Q: What are the two sequences?

A: The target, an actinomycete deazaflavin-dependent oxidoreductase of the nitroreductase family: MRGPIQNALRVFTRTMRPVALRSAGKEGSGTSVVRHVGRRSGRTYETPVIAARHDDQFLIALPYGERTDWLKNVLGKGSAAIVASGHTYEVDQPEVIPMAEATAYFRPREQRMHRQFHVETALRVRQQPEAHP

The starting binder, a nanobody: QVQLVESGGGLVQAGGSLRLSCAASGFTSFIDVVAWYRQAPGKEREWVAAILDIYDLPRYADSVKGRFTISRDNAKNTVYLQMNSLKPEDTAVYYCNVDDLTSDDDDDRYWGQGTQVTVSA

Predicted structure:
């Protein structure tokens, strides 16, 4: 039986077209990537997400709520990386907040998606100070 | 260019089933939301179901929950709407809609031409 981590990896690798995988997180892309470490495997995984940036924070919609493996990995480790607009950001201080506190930072089409999918929460993370080499 | 082609409509008796297909071509990036809408004569177009592609997360209008199932086959770049226990009030033209979040243009949404579903009593 496939586990939650294997299902998350399968969804990421099986459902994304090759071009879409290459474009996620790049400059001009509307999709960002969360790079996170598996709680059990210790492996690094990449999960495409819809994120907004505000100052030193990223706000990531949680359409599945708090059950997903990628979110559990980020919350459990307390850190992750976000690939957005061609840059990689080391982030920490993950906190699940109500979407009502985050919605204004998203683009109108993303706000429509949040309403359509009844997205009630977002993950907030903070960009770490400039990382060492 | 992006093209969406709906198929699978037709005439069916109440209680019957149909499966609609939305075949997408011309996409070079990640597809975020695929939705089905319907429009009955003299009515406004209404949302029926949607799937958030990156998470394989379906959502349904209350009027179709438990009867309709949205699914996809990424290998064929096709989204399906399985419609069971059809009722006369499901009669409408069904449209596929794609919202491509990789685009910077907020109006960059794509629609198909529609497929007629007619449910007779």
């Amino acid at each position: 039986m496939r586990g939650p981590i294997q299902n998350a990896l399968r969804v990421f690798t099986r459902t994304m077209r090759p071009v879409a995988l290459r474009s996620a997180g790049k400059e001009g892309s509307g999709t960002s990537v969360v790079r996170h470490v598996g709680r059990r495997s210790g492996r690094t995984y990449e999960t495409p997400v819809i994120a907004a940036r505000h100052d030193d924070q990223f706000l990531i919609a949680l359409p599945y709520g708090e059950r997903t493996d990628w979110l559990k990995n980020v919350l459990g480790k307390g850190s992750a990386a976000i690939v957005a607009s061609g840059h990689t950001y080391e982030v920490d201080q993950p906190e699940v907040i109500p979407m009502a506190e985050a919605t204004a930072y998203f683009r109108p089409r993303e706000q429509r998606m949040h309403r359509q999918f009844h997205v009630e929460t977002a993950l907030r993370v903070r960009q770490q100070p400039e990382a060492h080499p | 260019q992006v093209q969406l082609v709906e198929s699978g409509g037709g005439l069916v008796q109440a209680g019957g089933s149909l499966r609609l297909s939305c075949a997408a071509s011309g996409f070079t990036s990640f597809i975020d939301v695929v939705a089905w809408y319907r429009q009955a004569p003299g009515k406004e177009r209404e949302w029926v179901a949607a799937i958030l592609d990156i998470y394989d997360l379906p959502r349904y209008a209350d009027s179709v929950k438990g009867r309709f199932t949205i699914s996809r086959d990424n290998a064929k770049n096709t989204v399906y709407l399985q419609m069971n226990s059809l009722k006369p009030e499901d009669t409408a033209v069904y449209y596929c809609n794609v919202d491509d979040l990789t685009s910077d243009d907020d109006d960059d949404r794509y629609w198909g031409q529609g497929t007629q579903v007619t449910v007779s009593a």

Q: Where is the site?

A: It includes the target's helical residues around Arg17 and from Pro108 to Phe117, the Pro48–Ile50 strand, and loops around Gly30 and Tyr64. Numbering is sequential in each chain, with no antibody scheme. All structures and outcomes here are predictions, untested by experiment.

Q: What does D99F do in CDR3?

A: The starting design has no reliable pose, so Asp99 has no assignable partners. The predicted effect is negative. The mutant cannot be placed reliably either, leaving the loss unexplained.

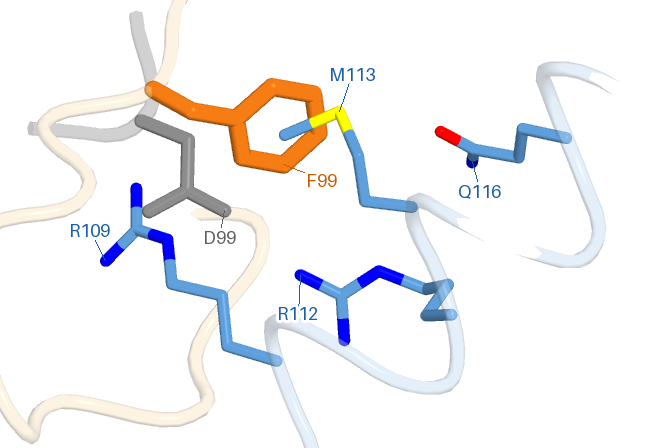
D99F near target Arg109, Arg112, Met113 and Gln116, with the old side chain gray, the new one orange and target residues blue. In every panel, a dashed line is a polar contact in that particular model; the text follows the consensus of the predictions, so the two can differ.

Q: What about D56R and P58T in CDR2, with T102A and D108L in CDR3?

A: The old contacts are again unknown. This is a predicted gain, and the mutant becomes the template, the best design so far, on which further substitutions are made. Arg56 lies against target Arg17 despite their like charges. Thr58, Ala102 and Leu108 only graze the target. No single substitution can take the credit.

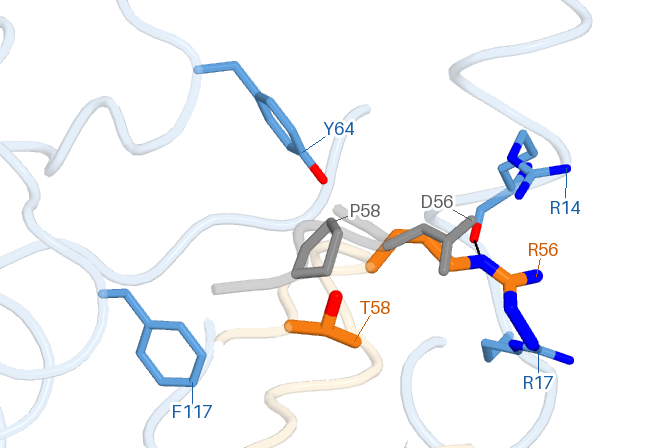
D56R and P58T with target Arg14, Arg17, Tyr64 and Phe117.

Q: And F30M in CDR1?

A: Phe30 rests on target Val19. Predicted affinity is essentially unchanged, so the template stays. Met30 rests on target Ala20 instead, suggesting that either hydrophobic side chain suits this helix.

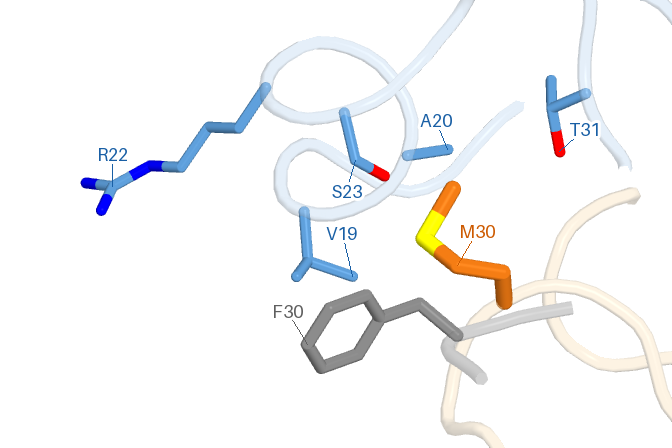
F30M with target Val19, Ala20, Arg22, Ser23 and Thr31.

Q: What happens with T58F and D100W?

A: Thr58 brushes target Phe117, and Asp100 makes a backbone hydrogen bond to target Arg109. The pair is computed to be unfavorable and is dropped. Trp100 keeps that bond, Phe58 finds no lasting partner, and other contacts rearrange. The added bulk seems to offer little.

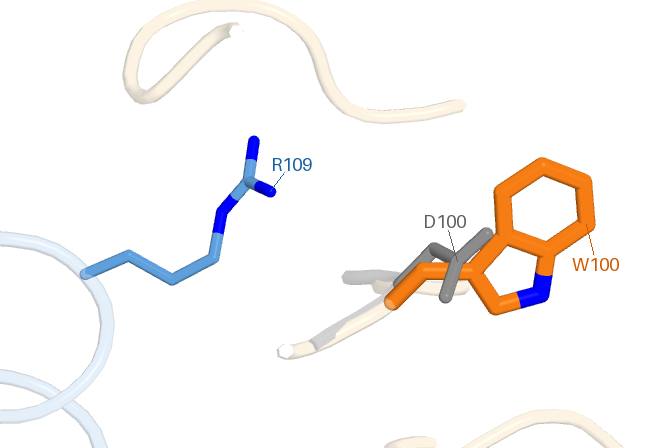
D100W with target Arg109.

Q: How does Y55L fare in CDR2?

A: Tyr55 contacts target Val49, Ile50 and Pro63, and hydrogen-bonds to the Ile50 backbone. Predicted affinity is higher, and Leu55 joins the template. It sits against target Pro48 and keeps a backbone bond to target Tyr64. A smaller aliphatic side chain may fit this nonpolar strand better, even though a hydrogen bond and the salt bridge from binder Asp53 to target Arg17 disappear.

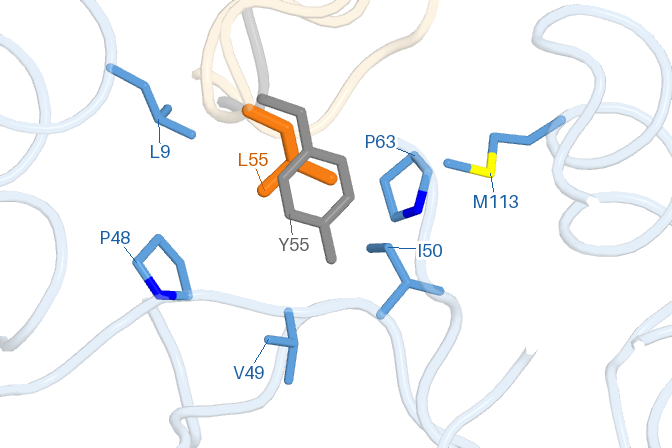
Y55L with target Leu9, Pro48, Val49, Ile50, Pro63 and Met113.

Q: What about S103W with D104Y in CDR3?

A: Ser103 makes a backbone hydrogen bond to target Arg107, which Asp104 grazes. The result is a large predicted loss, and neither is kept. No reliable pose remains, perhaps because two aromatic side chains disturb this polar loop.

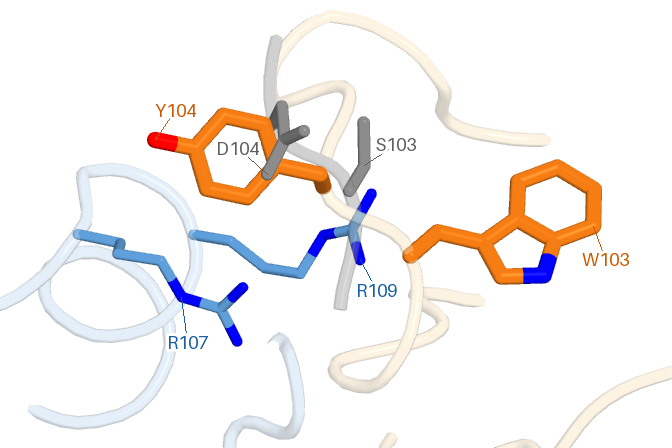
S103W and D104Y with target Arg107 and Arg109.

Q: And V33E in CDR1?

A: Val33 nestles against target Met113 and Phe117. The predicted effect is strongly negative, so valine stays. The mutant has no dependable pose, probably because burying a carboxylate against these hydrophobic residues is costly.

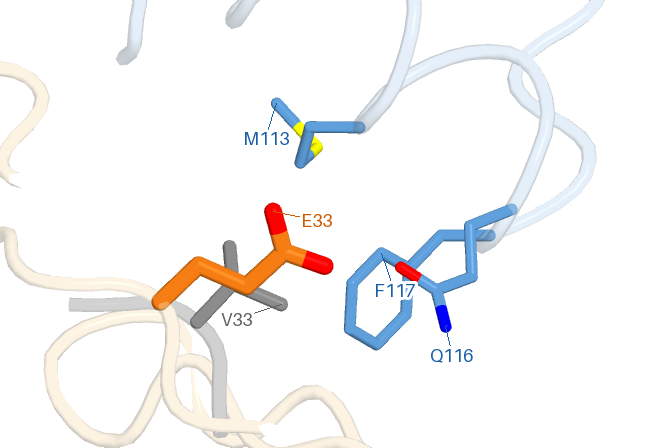
V33E with target Met113, Gln116 and Phe117.

Q: What does A102P do?

A: Ala102 touches target Ser29. Predicted affinity is much lower, and alanine remains. The pose again becomes uncertain. Proline restricts the backbone and removes its amide hydrogen, which may be incompatible with this CDR3 shape.

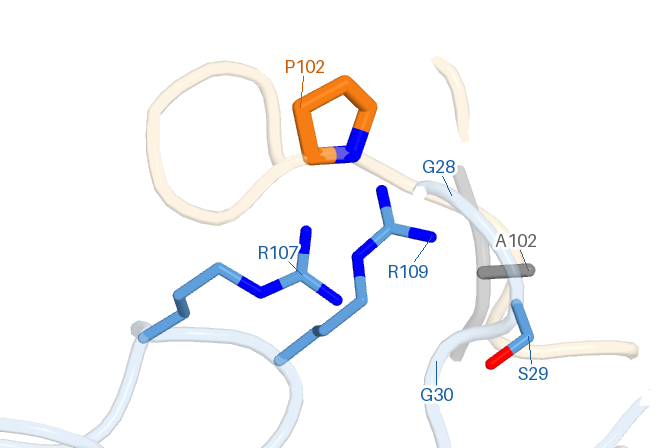
A102P, laid onto the earlier design's pose, with target Gly28, Ser29, Gly30, Arg107 and Arg109.

Q: What about R109S in the binder's CDR3?

A: Binder Arg109 presses against the like-charged target Arg112. The computed effect is about neutral, and the template is unchanged. The pose shifts, and Ser109 makes no consistent contact. Relief from repulsion may offset the lost packing.

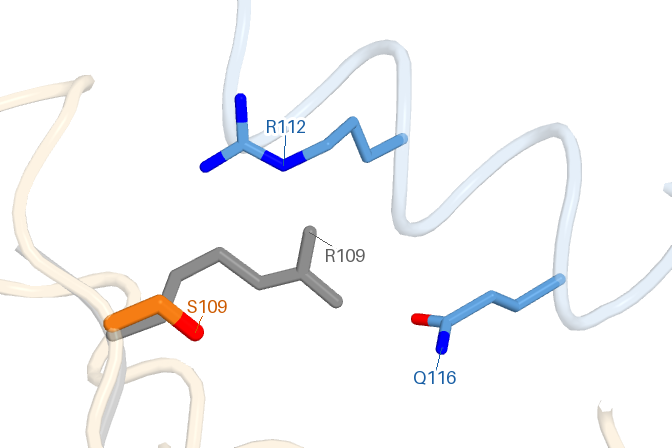
R109S with target Arg112 and Gln116.

Q: How does I31A fare in CDR1?

A: Binder Ile31 leans on target Thr31. This gives a large predicted gain and is carried forward. Ala31 meets target Gly30, while binder Ile54 takes up the Thr31 contact. Binder Trp47 and Leu108 gain hydrogen bonds to target Gln116 and Arg109, respectively. The smaller side chain probably lets the nanobody settle closer to the target loop.

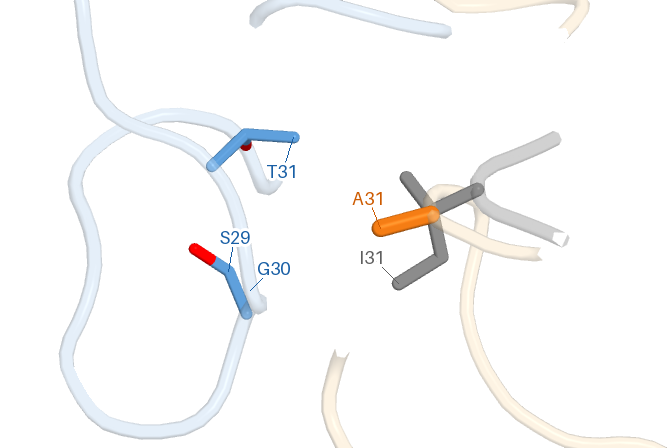
I31A with target Ser29, Gly30 and Thr31.

Q: What does D99F do on this template?

A: Asp99 now forms salt bridges with target Arg109 and Arg112. The substitution is computed to be strongly unfavorable and is not kept. Phe99 lies against both arginines, but the pose moves and binder Val33 leaves target Met113. Removing the acid may leave too much positive charge around binder Arg109.

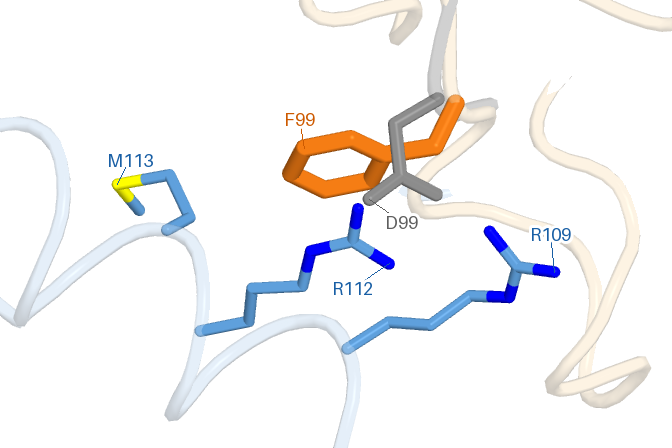
D99F, with the old binder laid onto the new pose, beside target Arg109, Arg112 and Met113.

Q: And D99F together with R109E?

A: Asp99 bridges the same two arginines, and binder Arg109 abuts target Arg112. The predicted effect is positive, and both enter the template. Glu109 forms a salt bridge with target Arg112, which also gains a hydrogen bond from binder Asn97. Phe99 covers both arginines and reaches target Met113. R109E is the only difference from the previous mutant, so it probably supplies the countercharge that frees position 99 for hydrophobic packing.

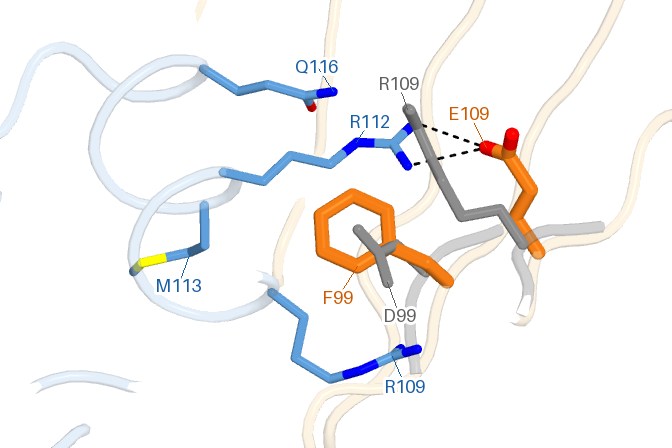
D99F and R109E with target Arg109, Arg112, Met113 and Gln116.

Q: What happens with R56K and F99Q?

A: Arg56 lies along target Arg17, and Phe99 covers target Arg109, Arg112 and Met113. Predicted affinity falls sharply, so the template stands. Lys56 keeps only its backbone bond to target Tyr64, and Gln99 offers just a hydrogen bond to Arg112. Lost packing at either position could be responsible.

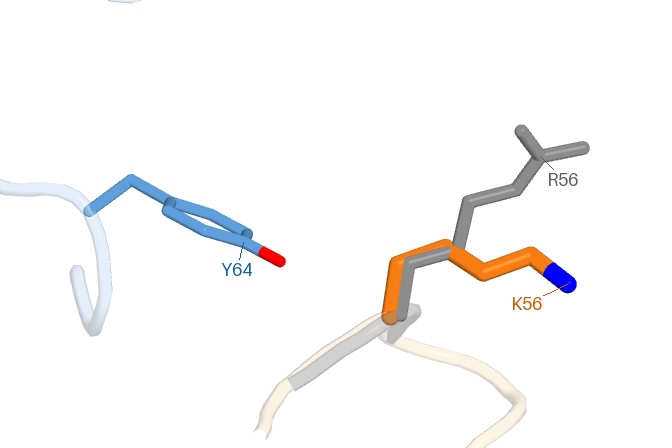
R56K, with the old binder laid onto the new pose, beside target Tyr64.

Q: What about I54G, A102G, D104N and E109G?

A: Ile54 contacts target Thr31 and Pro48 and makes a backbone bond to Arg17. Ala102 touches target Ser29, Asp104 grazes Arg107, and Glu109 pairs with Arg112. The set brings a large predicted loss and is discarded. Gly102 and Asn104 engage target Arg107, but Gly54 and Gly109 hardly reach the target. Lost packing, the missing salt bridge and a looser backbone may all contribute.

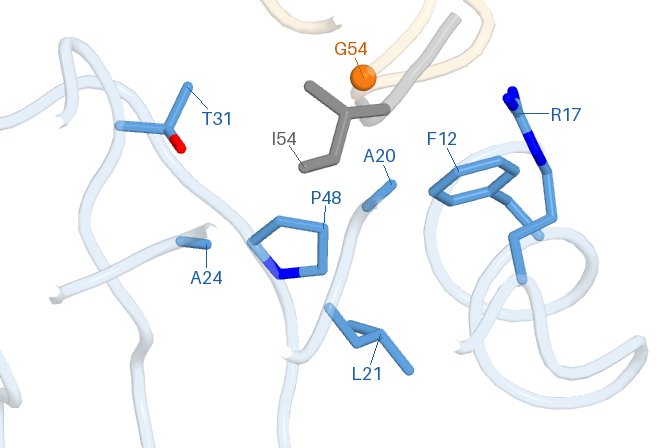
I54G with target Phe12, Arg17, Ala20, Leu21, Ala24, Thr31 and Pro48.

Q: And F30L, R56G, L101V and A102S?

A: Phe30 covers target Val19 and Ala20, Arg56 meets Arg17, and Ala102 meets Ser29. Leu101 reaches target Ile50, Arg109, Glu110 and Met113. Together they are computed to be highly unfavorable, and none is kept. Leu30 retains its partners and Ser102 finds new ones, but Gly56 loses Arg17 and Val101 keeps only Glu110 and Met113. Shortening those two side chains is a plausible cause, though neither is isolated.

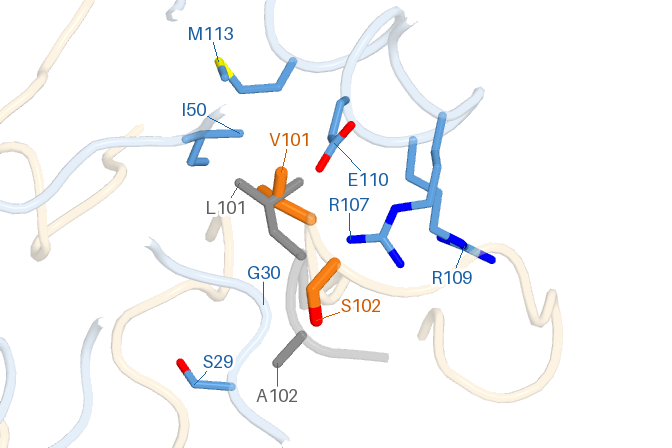
L101V and A102S with target Ser29, Gly30, Ile50, Arg107, Arg109, Glu110 and Met113.

Q: What does D104Y do alone?

A: Asp104 makes only glancing contact with target Arg107. The predicted effect is strongly negative, and aspartate stays. Tyr104 leans on that arginine, but binder Ala31, Phe99 and Ala102 each lose a contact. The acid may matter through longer-range attraction or loop shape.

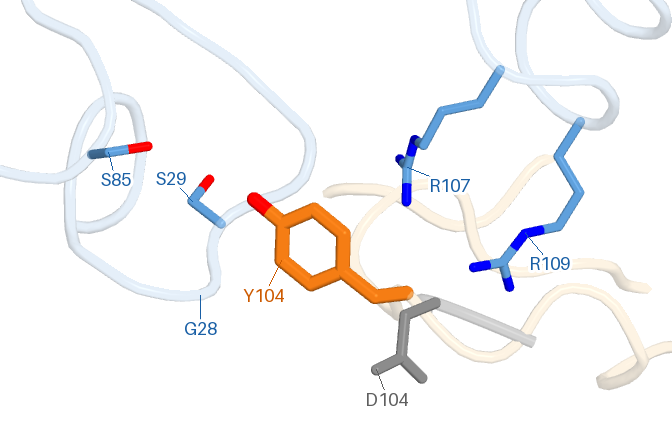
D104Y with target Gly28, Ser29, Ser85, Arg107 and Arg109.

Q: How do D106Y and D107T fare in CDR3?

A: Asp106 touches target Pro108 and forms a salt bridge with Arg109, which Asp107 skims. Predicted affinity is far lower, and both aspartates remain. Tyr106 still contacts Arg109 and Thr107 still skims it, but the salt bridge vanishes and the pose shifts. Removing two acids probably weakens the charge match to this basic patch.

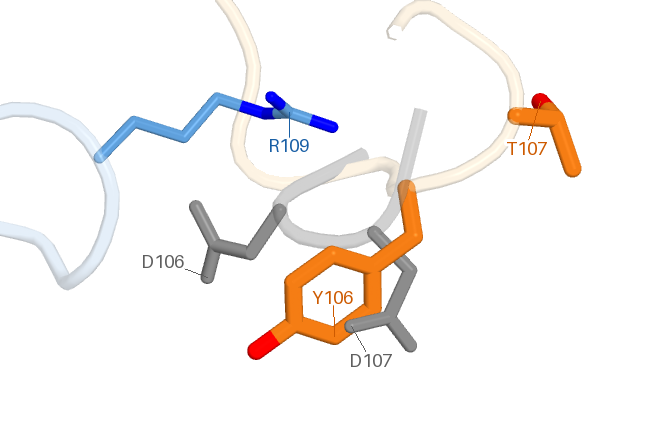
D106Y and D107T, with the old binder laid onto the new pose, beside target Arg109.

Q: Which design is best overall?

A: The template carrying I31A, Y55L, D56R, P58T, D99F, T102A, D108L and R109E. It has a confidently modelled interface and shows a large predicted gain over the start.

Its sequence: QVQLVESGGGLVQAGGSLRLSCAASGFTSFADVVAWYRQAPGKEREWVAAILDILRLTRYADSVKGRFTISRDNAKNTVYLQMNSLKPEDTAVYYCNVFDLASDDDDLEYWGQGTQVTVSA

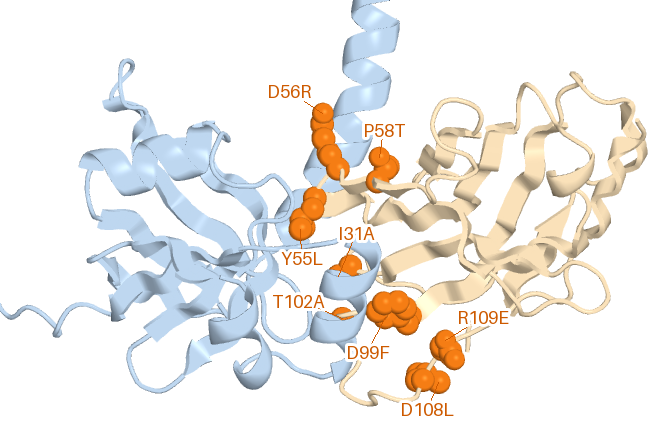
The final complex, with the target pale blue, the binder pale orange and side chains that differ from the start as orange spheres.

Q: What does this target want from a binder?

A: The predictions favor a hydrophobic center flanked by acids. Binder Val33, Leu52, Leu57, Phe99 and Leu101 cover target Met113 and Phe117, while Ile54 and Leu55 fit against the target strand. Position 30 accepts phenylalanine or methionine, and alanine suits position 31. Arg56 is worth retaining, though it is never changed alone.

Against the target's arginines, the predictions favor CDR3 backbone hydrogen bonds and acids at binder positions 104, 106 and 109, with Phe99 helping only alongside Glu109. They disfavor an acid at 33, proline at 102, tyrosine at 104, and combinations that trim the packing side chains or strip negative charge from CDR3.